A histidine sits partway along a helix, among leucines and glutamines, in the Immunity protein 63 domain-containing protein from Paenibacillus. This protein, possibly represented here by a single domain, is the target, and the binder is a nanobody. Every structure and outcome below is a computed prediction, with no experiment behind it.

Target sequence: MIYHANQIIEKITTLLQKTTIYDQQHHMKWVRAPFFDQEPFELSPYVQITDEGYVLQMYERNVQMLNKLTTDVDDVVYWILEDTIQLILHTDRLQRQQDSSYTARDEISIEEQANQAFSEIGGIYEQWHHQHRRSTLETP

Starting nanobody: QVQLQESGGGLVQAGGSLRLSCAASGSSYRIFFMGWYRQAPGKQREFVAISGIWEDYYAGSVKGRFTISRDNAKNTVYLQMNSLEPEDTAVYYCNVATPGKEYWGQGTQVTVSA

This is the structural model for those sequences.
């Protein structure tokens, strides 16, 4: 069964809402971008939904770096979770740095914060995060 | 493994301008952010400017004087530093963030004389 983009987005946002880091009002646009935003950022995730499945795509300097077909919607959900959680964590840190004078705050590492977010989500996505499955998905 | 090559530092009089650049190579991972931190002698490293995916971020002390820009075709970030003040004297470090990792350049000295 091939899911529509909005069905996949709803699953992702439901999972993210389990985490302490997610804010629907501010972060929903990042979950939607891989499905609707055609603006090419370097190696941004794109998902093309076809009758055969889901095509995971990335581009660098107008060169297609990834074009991988999967029929497993959980690959898509996991892939977008990894990217979105990293974006949230890095962006929140930059906002705190921009709001401070010039002293970095003592914080839990991005890696530790990502591990915590995935533990709040649980299930196969937590397992795949600990197995570093993102690297496998991003291998052509 | 990302490798960073910084350039553009030097000595300049107050009120002058410099342009820093940092080229990233060897990345097979998405680059989320590219930008600059600085460290003056005896002080902690401080944020200067970061070019992000959707927006750019500036420290309050440089906002309006410094402009960050990125050339994605070259994986290069630039920092245009105008109206330089002696307080801007520091080693400027390129910073690149990828999923799960950050990379730092070797640093380039900027010295602003009165």
């Amino acid at each position: 069964m091939i899911y529509h983009a909005n069905q996949i987005i709803e699953k992702i946002t439901t999972l993210l809402q389990k985490t302490t880091i997610y804010d629907q009002q501010h972060h929903m646009k990042w979950v939607r971008a891989p499905f609707f935003d055609q603006e090419p950022f370097e190696l941004s995730p794109y998902v093309q939904i076809t009758d055969e499945g889901y095509v995971l795509q990335m581009y660098e300097r107008n060169v297609q770096m990834l074009n991988k077909l999967t029929t497993d919607v959980d690959d898509v959900v996991y892939w977008i979770l990894e990217d979105t959680i990293q974006l949230i964590l890095h962006t929140d840190r930059l906002q705190r740095q921009q709001d401070s004078s010039y002293t970095a705050r003592d914080e839990i590492s991005i890696e530790e914060q990502a591990n915590q977010a995935f533990s709040e989500i649980g299930g196969i996505y937590e397992q795949w995060h600990h197995q570093h499955r993102r690297s496998t998905l991003e291998t052509p | 493994q990302v490798q960073l090559q910084e350039s553009g530092g030097g000595l300049v009089q107050a009120g002058g301008s410099l342009r820093l650049s940092c080229a990233a190579s060897g990345s097979s991972y998405r680059i989320f952010f590219m930008g600059w931190y600085r460290q003056a002698p005896g002080k902690q490293r401080e944020f200067v400017a970061i070019s992000g995916i959707w927006e750019d971020y500036y420290a309050g002390s440089v906002k309006g004087r410094f402009t960050i820009s990125r050339d994605n075709a070259k994986n290069t970030v630039y920092l245009q530093m105008n109206s330089l003040e002696p307080e801007d004297t520091a080693v400027y470090y390129c910073n690149v963030a990828t999923p799960g990792k950050e990379y730092w350049g070797q640093g380039t000295q900027v010295t602003v004389s009165a």

Residues are numbered sequentially along each chain, without an antibody numbering scheme. The histidine is the target's His90, and its helix meets all three of the nanobody's binding loops, CDR1, CDR2 and CDR3. Mutations are always in the nanobody, and each variant is built on and compared with the incumbent, the best design so far.

Q: What do Ile53→Phe and Trp54→Met do in CDR2?

A: Predicted binding is essentially unchanged, so the starting design stays. Ile53 touches the target's Phe41, and the larger Phe53 adds its Trp30 and Leu87. Position 54, meanwhile, leaves the target's Trp30 for Lys29. The aromatic contact may simply pass from one neighbour to the other.

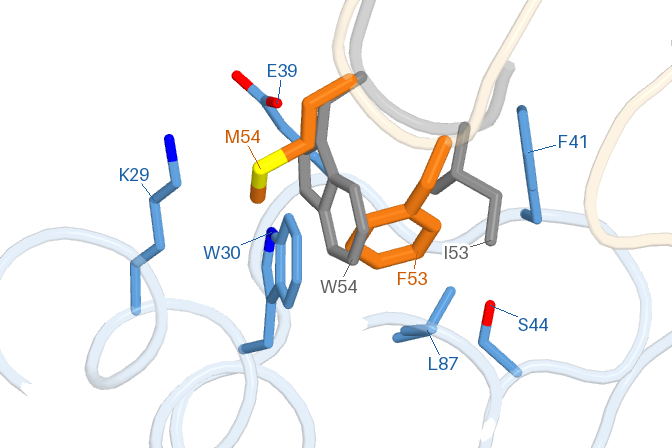
Ile53→Phe and Trp54→Met near the target's Lys29, Trp30 and Phe41, with old side chains gray, new ones orange and target residues blue. Only one of the repeated predictions is pictured each time, with dashes for its possible hydrogen bonds; the description keeps to bonds found in a majority of the models.

Q: How does CDR2 respond to Ile53→Ser with Tyr57→Phe?

A: Predicted binding is improved, and both mutations enter the incumbent. Ser53 still touches the target's Phe41. Phe57 keeps the tyrosine's contacts with the target's Leu94 and Gln98 and adds Gln95, so a ring without a hydroxyl may sit better on this helix. The binder's Trp54 gains the target's Ala33, while its Arg30 loses a hydrogen bond to Ser44. Neither mutation can be credited alone.

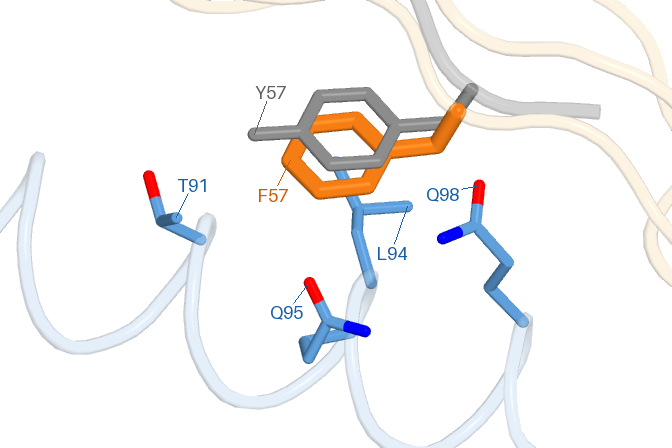
Tyr57→Phe beside the target's Leu94, Gln95 and Gln98.

Q: What about Trp54→Tyr in CDR2 and Pro99→Arg in CDR3?

A: This variant scores below the incumbent. Tyr54 keeps the target's Trp30 and exchanges Ala33 for Phe41 and Leu87. Arg99 forms a salt bridge with the target's Glu138, but brings a positive charge close to Arg134, where proline had offered neutral packing. Repulsion may outweigh the new bridge.

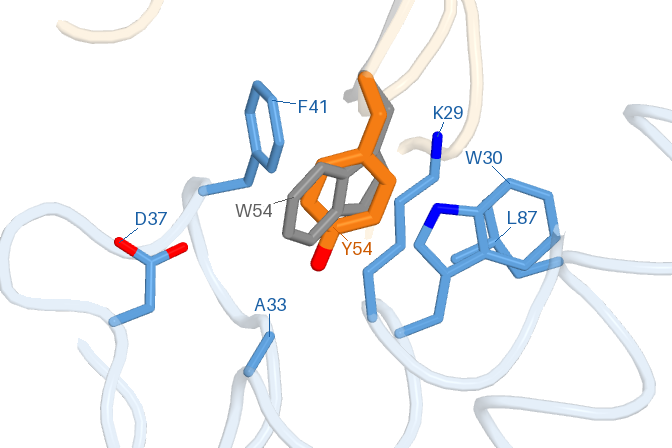
Trp54→Tyr among the target's Trp30, Ala33, Phe41 and Leu87.

Q: Suppose CDR3 takes Gly100→Pro and Glu102→Gly?

A: Predicted affinity is lower. Gly100 only grazes the target's Gln86, but Glu102 lies against its His90 and forms a salt bridge with Arg93. Neither replacement holds a lasting contact. The missing charge pair is a likely cost, although proline may also distort the loop.

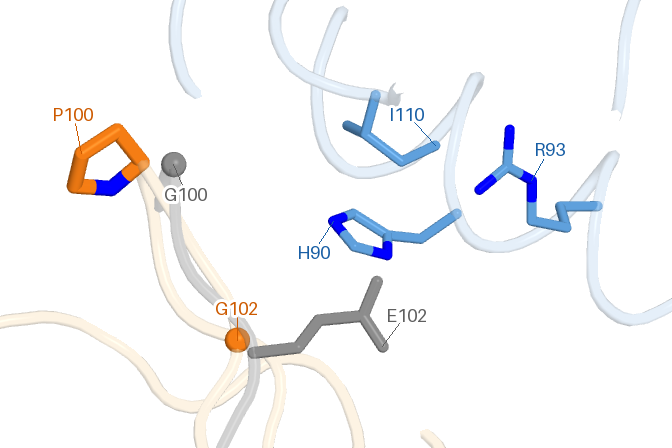
Glu102→Gly and Gly100→Pro near the target's His90 and Arg93.

Q: What follows from Arg30→Trp in CDR1 with Trp54→Ile?

A: Predicted binding is sharply reduced, and the complex cannot be modelled reliably. In the incumbent, Arg30 runs along the target's Leu43, Ser44 and Pro45 and pairs with Asp83, while Trp54 rests on the target's Trp30 and Ala33. Removing a charge pair and an aromatic contact together may leave too little to position the nanobody.

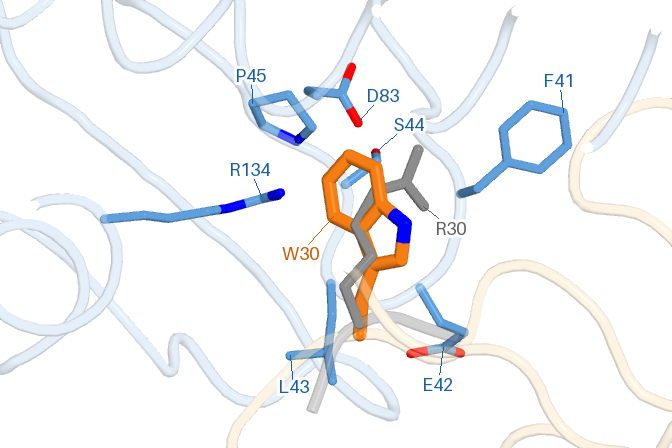
Arg30→Trp by the target's Leu43, Ser44, Pro45 and Asp83.

Q: How do Ile31→Lys in CDR1 and Tyr58→Phe in CDR2 fare?

A: The variant scores level with the incumbent and is not kept. Ile31 only brushes the target's Phe41, whereas Lys31 makes a salt bridge with Glu60. Exposed bridges often add little, because water already stabilises both charges. Phe58 retains the hydrogen bond to the target's Gln98, which uses the binder's backbone and needs no hydroxyl.

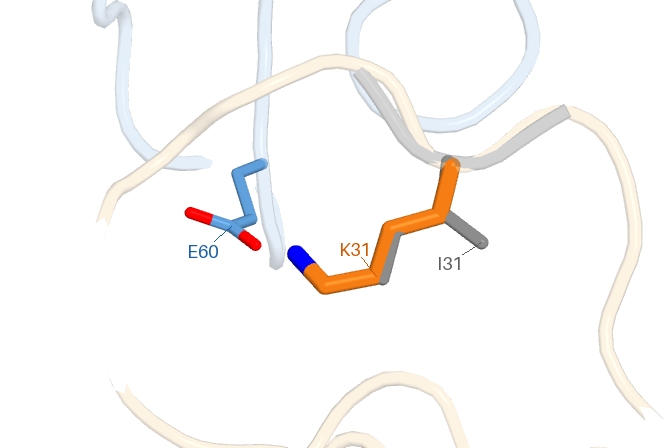
Ile31→Lys with the target's Glu60.

Q: What happens with Phe33→Ser in CDR1 and Pro99→Leu?

A: The pair is predicted to boost binding and is carried forward. Phe33 covers the target's His90, Thr91 and Leu94, while Ser33 scarcely reaches Leu94. Leu99 keeps the target's Arg134 and adds Gln86. Nearby, the binder's Phe32 packs against His90, its Thr98 backbone hydrogen-bonds to that histidine, and its Tyr29 bonds to the target's Ser135. Removing a bulky ring may let the surrounding residues settle closer, though leucine could share the credit.

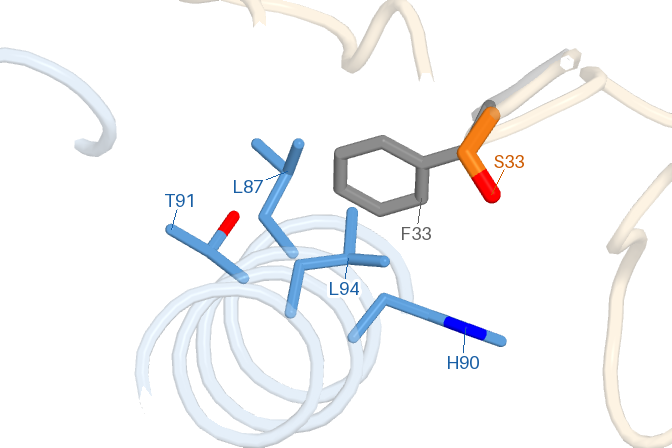
Phe33→Ser facing the target's His90, Thr91 and Leu94.

Q: Where do Arg30→Phe and Leu99→Phe leave the design?

A: It is inferior by the score. Phe30 packs against the target's Phe41, Leu43 and Ser44 but cannot pair with Asp83. Phe99 leaves the target's Arg134, lies against Gln86, Leu87 and His90, and bonds to His90 through its backbone. The binder's Tyr29 and Thr98 lose their hydrogen bonds. Extra nonpolar contact apparently fails to repay the polar losses.

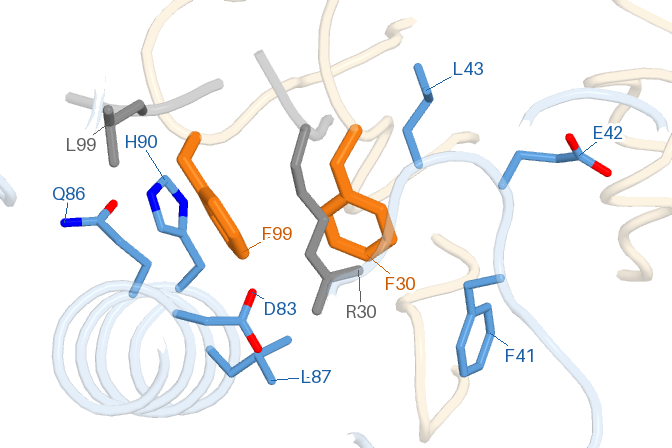
Arg30→Phe and Leu99→Phe near the target's Leu43, Asp83, Gln86 and His90.

Q: What is the effect of Ser53→Tyr with Phe57→Leu?

A: Predicted affinity is much lower. Tyr53 packs on the target's Phe41 and Leu87, which serine now only skims, and hydrogen-bonds to Ser44. However, Leu57 loses the target's Gln95, the binder's Trp54 leaves Ala33, and its Tyr29 lets go of Ser135. Leucine may cover the helix less well than a flat ring, or tyrosine may displace the loop.

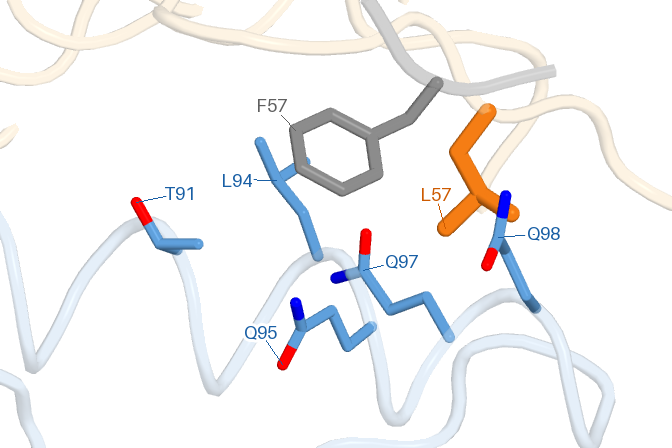
Phe57→Leu against the target's Leu94, Gln95 and Gln98.

Q: And Ser53→Ala together with Trp54→Arg?

A: This variant scores far below the incumbent. Ala53 rests on the target's Phe41, and Arg54 keeps its Trp30 but loses Ala33. A flexible, charged side chain may be a poor substitute for tryptophan on this nonpolar patch, but the small change in contacts does not explain so large a drop.

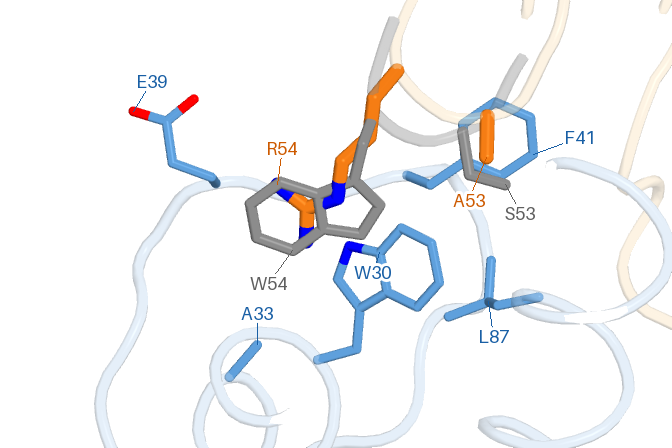
Trp54→Arg and Ser53→Ala near the target's Trp30, Ala33 and Phe41.

Q: What comes of Phe32→Asn and Ser33→Met in CDR1?

A: They are predicted to diminish binding severely, and no dependable binding arrangement emerges. The incumbent's Phe32 lies across the target's Gln86, Leu87 and His90, a surface that a small, polar asparagine would struggle to cover. Methionine also returns bulk to position 33, where serine hardly touches the target. Either change could be responsible.

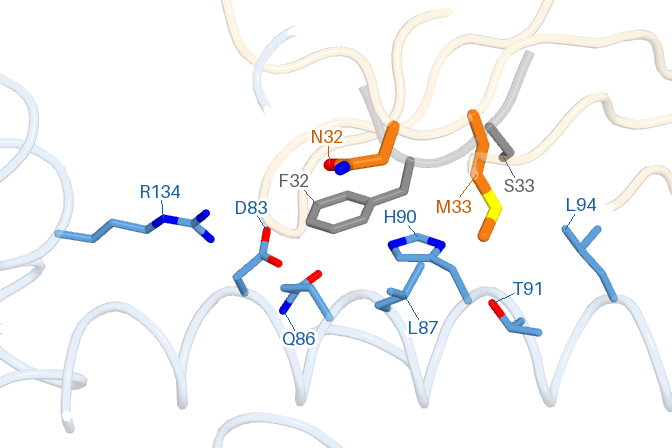
Phe32→Asn and Ser33→Met by the target's Gln86, Leu87, His90 and Leu94.

Q: How do Tyr58→Arg and Leu99→Ala compare with the incumbent?

A: Predicted binding is about the same, and the incumbent stays. Arg58 preserves the backbone bond to the target's Gln98, while Ala99 keeps Gln86 but loses Arg134. The hydrogen bonds from the binder's Tyr29 and Thr98 also disappear. Unless arginine compensates, neither these bonds nor leucine's length seems essential.

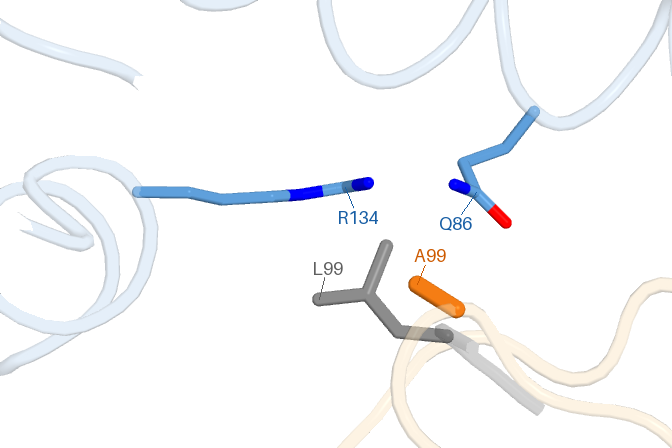
Leu99→Ala near the target's Gln86 and Arg134.

Q: What about Arg30→Lys, paired with Glu55→Asn in CDR2?

A: Predicted binding is reduced. Lys30 keeps the salt bridge to the target's Asp83 and hydrogen-bonds to Ser44, but lacks arginine's packing on Leu43 and Ser44. Asn55 gives up glutamate's faint contact with the target's Thr91 and Gln95, and the binder's Tyr29 loses its bond to Ser135. Arginine's broad, flat end may matter as well as its charge.

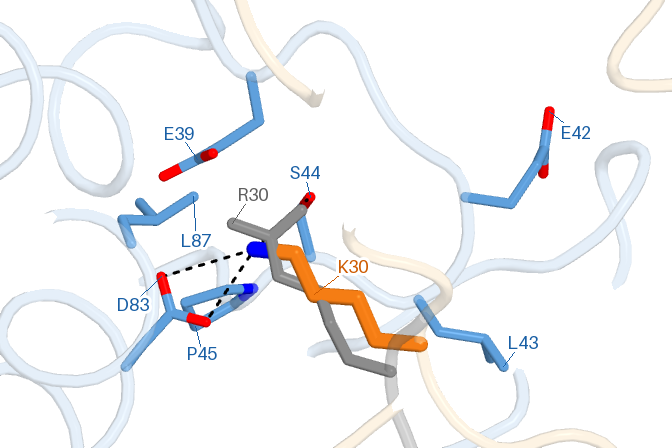
Arg30→Lys by the target's Leu43, Ser44 and Asp83.

Q: What do Ser33→Phe and Phe57→Tyr, both starting residues, do now?

A: Predicted affinity falls steeply. Phe33 regains the target's His90 and Leu94, but the binder's Phe32 and Thr98 both lose hold of His90. Tyr57 touches the same target residues as phenylalanine. This fits the idea that a ring at position 33 competes with better-placed partners for the histidine.

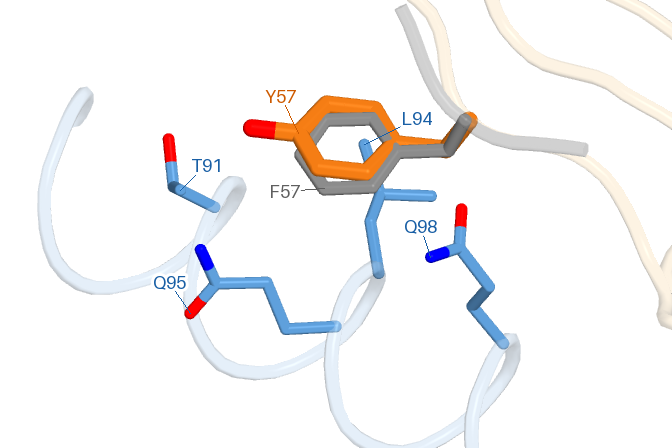
Phe57→Tyr facing the target's Leu94, Gln95 and Gln98.

Q: What if Phe57→Tyr comes with Ser53→Ala instead?

A: The variant scores below the incumbent. Ala53 touches the target's Phe41 and Tyr57 keeps its Leu94, Gln95 and Gln98, so the contacts offer no clear explanation. The drop is milder than in the previous variant, which also carries Tyr57, suggesting that Phe33 adds a cost of its own there.

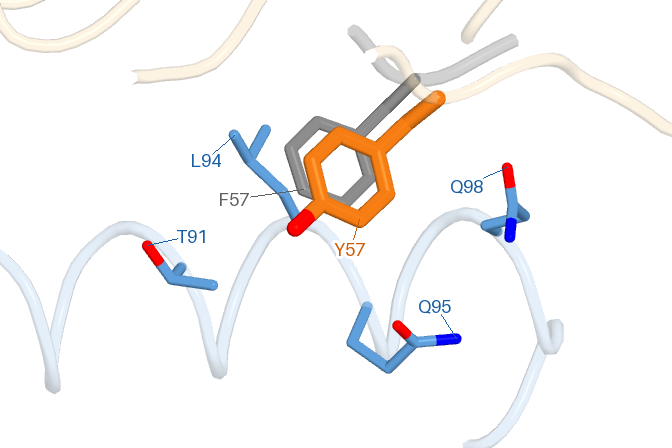
Phe57→Tyr with the target's Thr91, Leu94, Gln95 and Gln98.

Q: How does the design take Phe57→Ser and Gly100→Lys?

A: Predicted binding is greatly reduced, and the nanobody's placement becomes uncertain. Serine is probably too short to replace the ring lying on the target's Leu94, Gln95 and Gln98. Lysine adds bulk and charge where glycine just grazes the target's Gln86. Their effects cannot be separated.

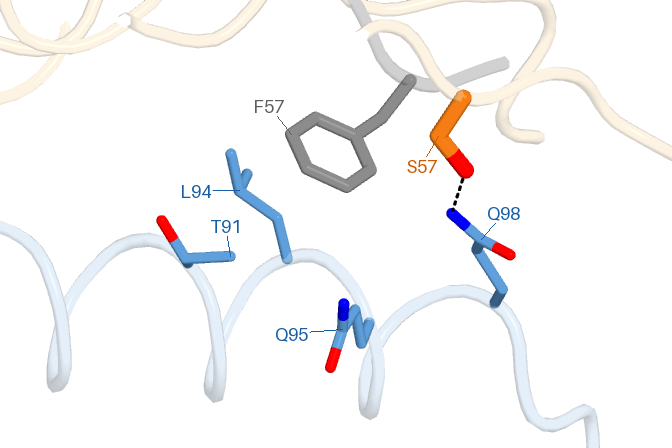
Phe57→Ser near the target's Leu94, Gln95 and Gln98.

Q: What results from Tyr29→Gly in CDR1 with Phe57→Leu?

A: By the score, this variant is far inferior. Gly29 loses the hydrogen bond to the target's Ser135 and only brushes Leu43. Leu57 keeps the target's Leu94 and Gln95 but misses Gln98, and the binder's Thr98 loses its bond to His90. Leucine again spans less of the helix, while glycine may loosen CDR1.

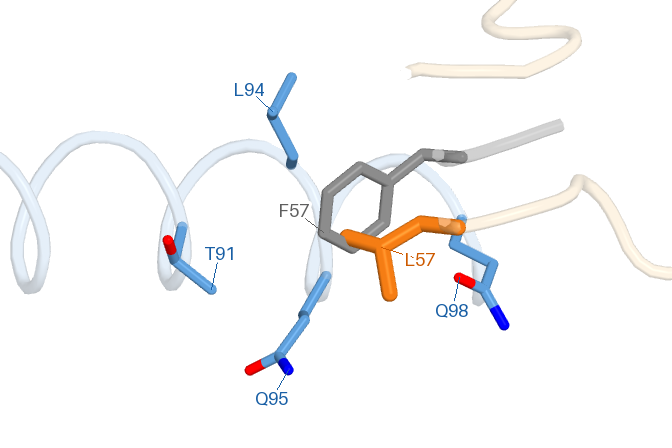
Phe57→Leu alongside the target's Leu94, Gln95 and Gln98.

Q: And Tyr29→Leu with Phe32→Trp?

A: Predicted affinity is far lower. Leu29 cannot hydrogen-bond to the target's Ser135 and hardly reaches Leu43. Trp32 keeps phenylalanine's partners and adds the target's Asp83. The binder's Ser28 gains a bond to Glu60, while its Thr98 loses the one to His90. The larger ring may shift the fit, or tyrosine may help support the loop.

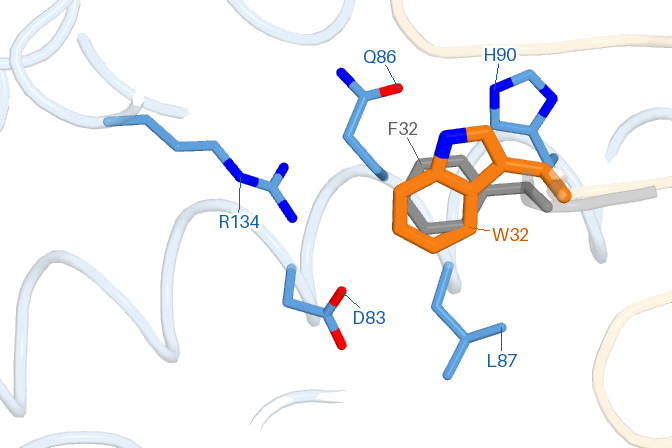
Phe32→Trp among the target's Asp83, Gln86, Leu87 and His90.

The best design overall carries Phe33→Ser, Ile53→Ser, Tyr57→Phe and Pro99→Leu. It scores far above the starting nanobody, and its interface is predicted with confidence.

Final nanobody: QVQLQESGGGLVQAGGSLRLSCAASGSSYRIFSMGWYRQAPGKQREFVAISGSWEDFYAGSVKGRFTISRDNAKNTVYLQMNSLEPEDTAVYYCNVATLGKEYWGQGTQVTVSA

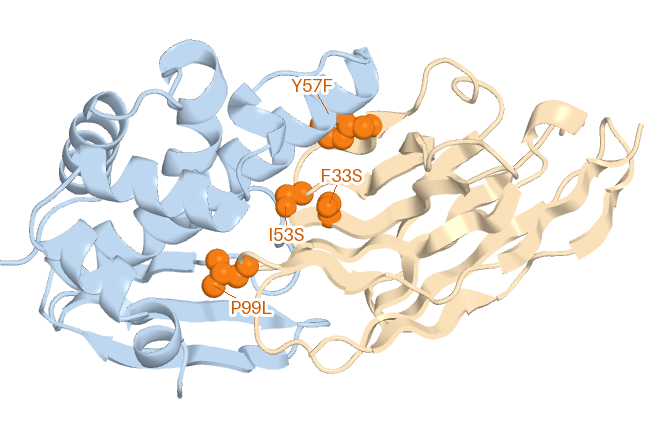
The final complex, with the target pale blue, the binder pale orange and side chains that differ from the start as orange spheres.

So what does this target want? Because mutations come in pairs, preferences at single positions remain inferences. The predictions favor phenylalanine at binder position 32, against the target's Gln86, Leu87 and His90, with a small serine beside it at 33. They favor another phenylalanine at 57, spanning the target's Leu94, Gln95 and Gln98, and tryptophan at 54, on its Trp30 and Ala33, with serine at 53. Charges suit specific partners: the binder's Arg30 for the target's Asp83, and its Glu102 for Arg93. Tyrosine at 29, reaching the target's Ser135, is worth keeping.

In the framework, the binder's Tyr37 and Phe47 meet the target's Gln97, though neither is varied here. Position 58 bonds through its backbone and tolerates different side chains, while 99 appears to suit a modest nonpolar residue.

The predictions argue against bulk at 33, loss of the ring at 32 or 57, replacing Arg30, and a positive charge at 99 beside the target's Arg134. An added contact is little reason to keep a mutation if it unsettles its neighbours.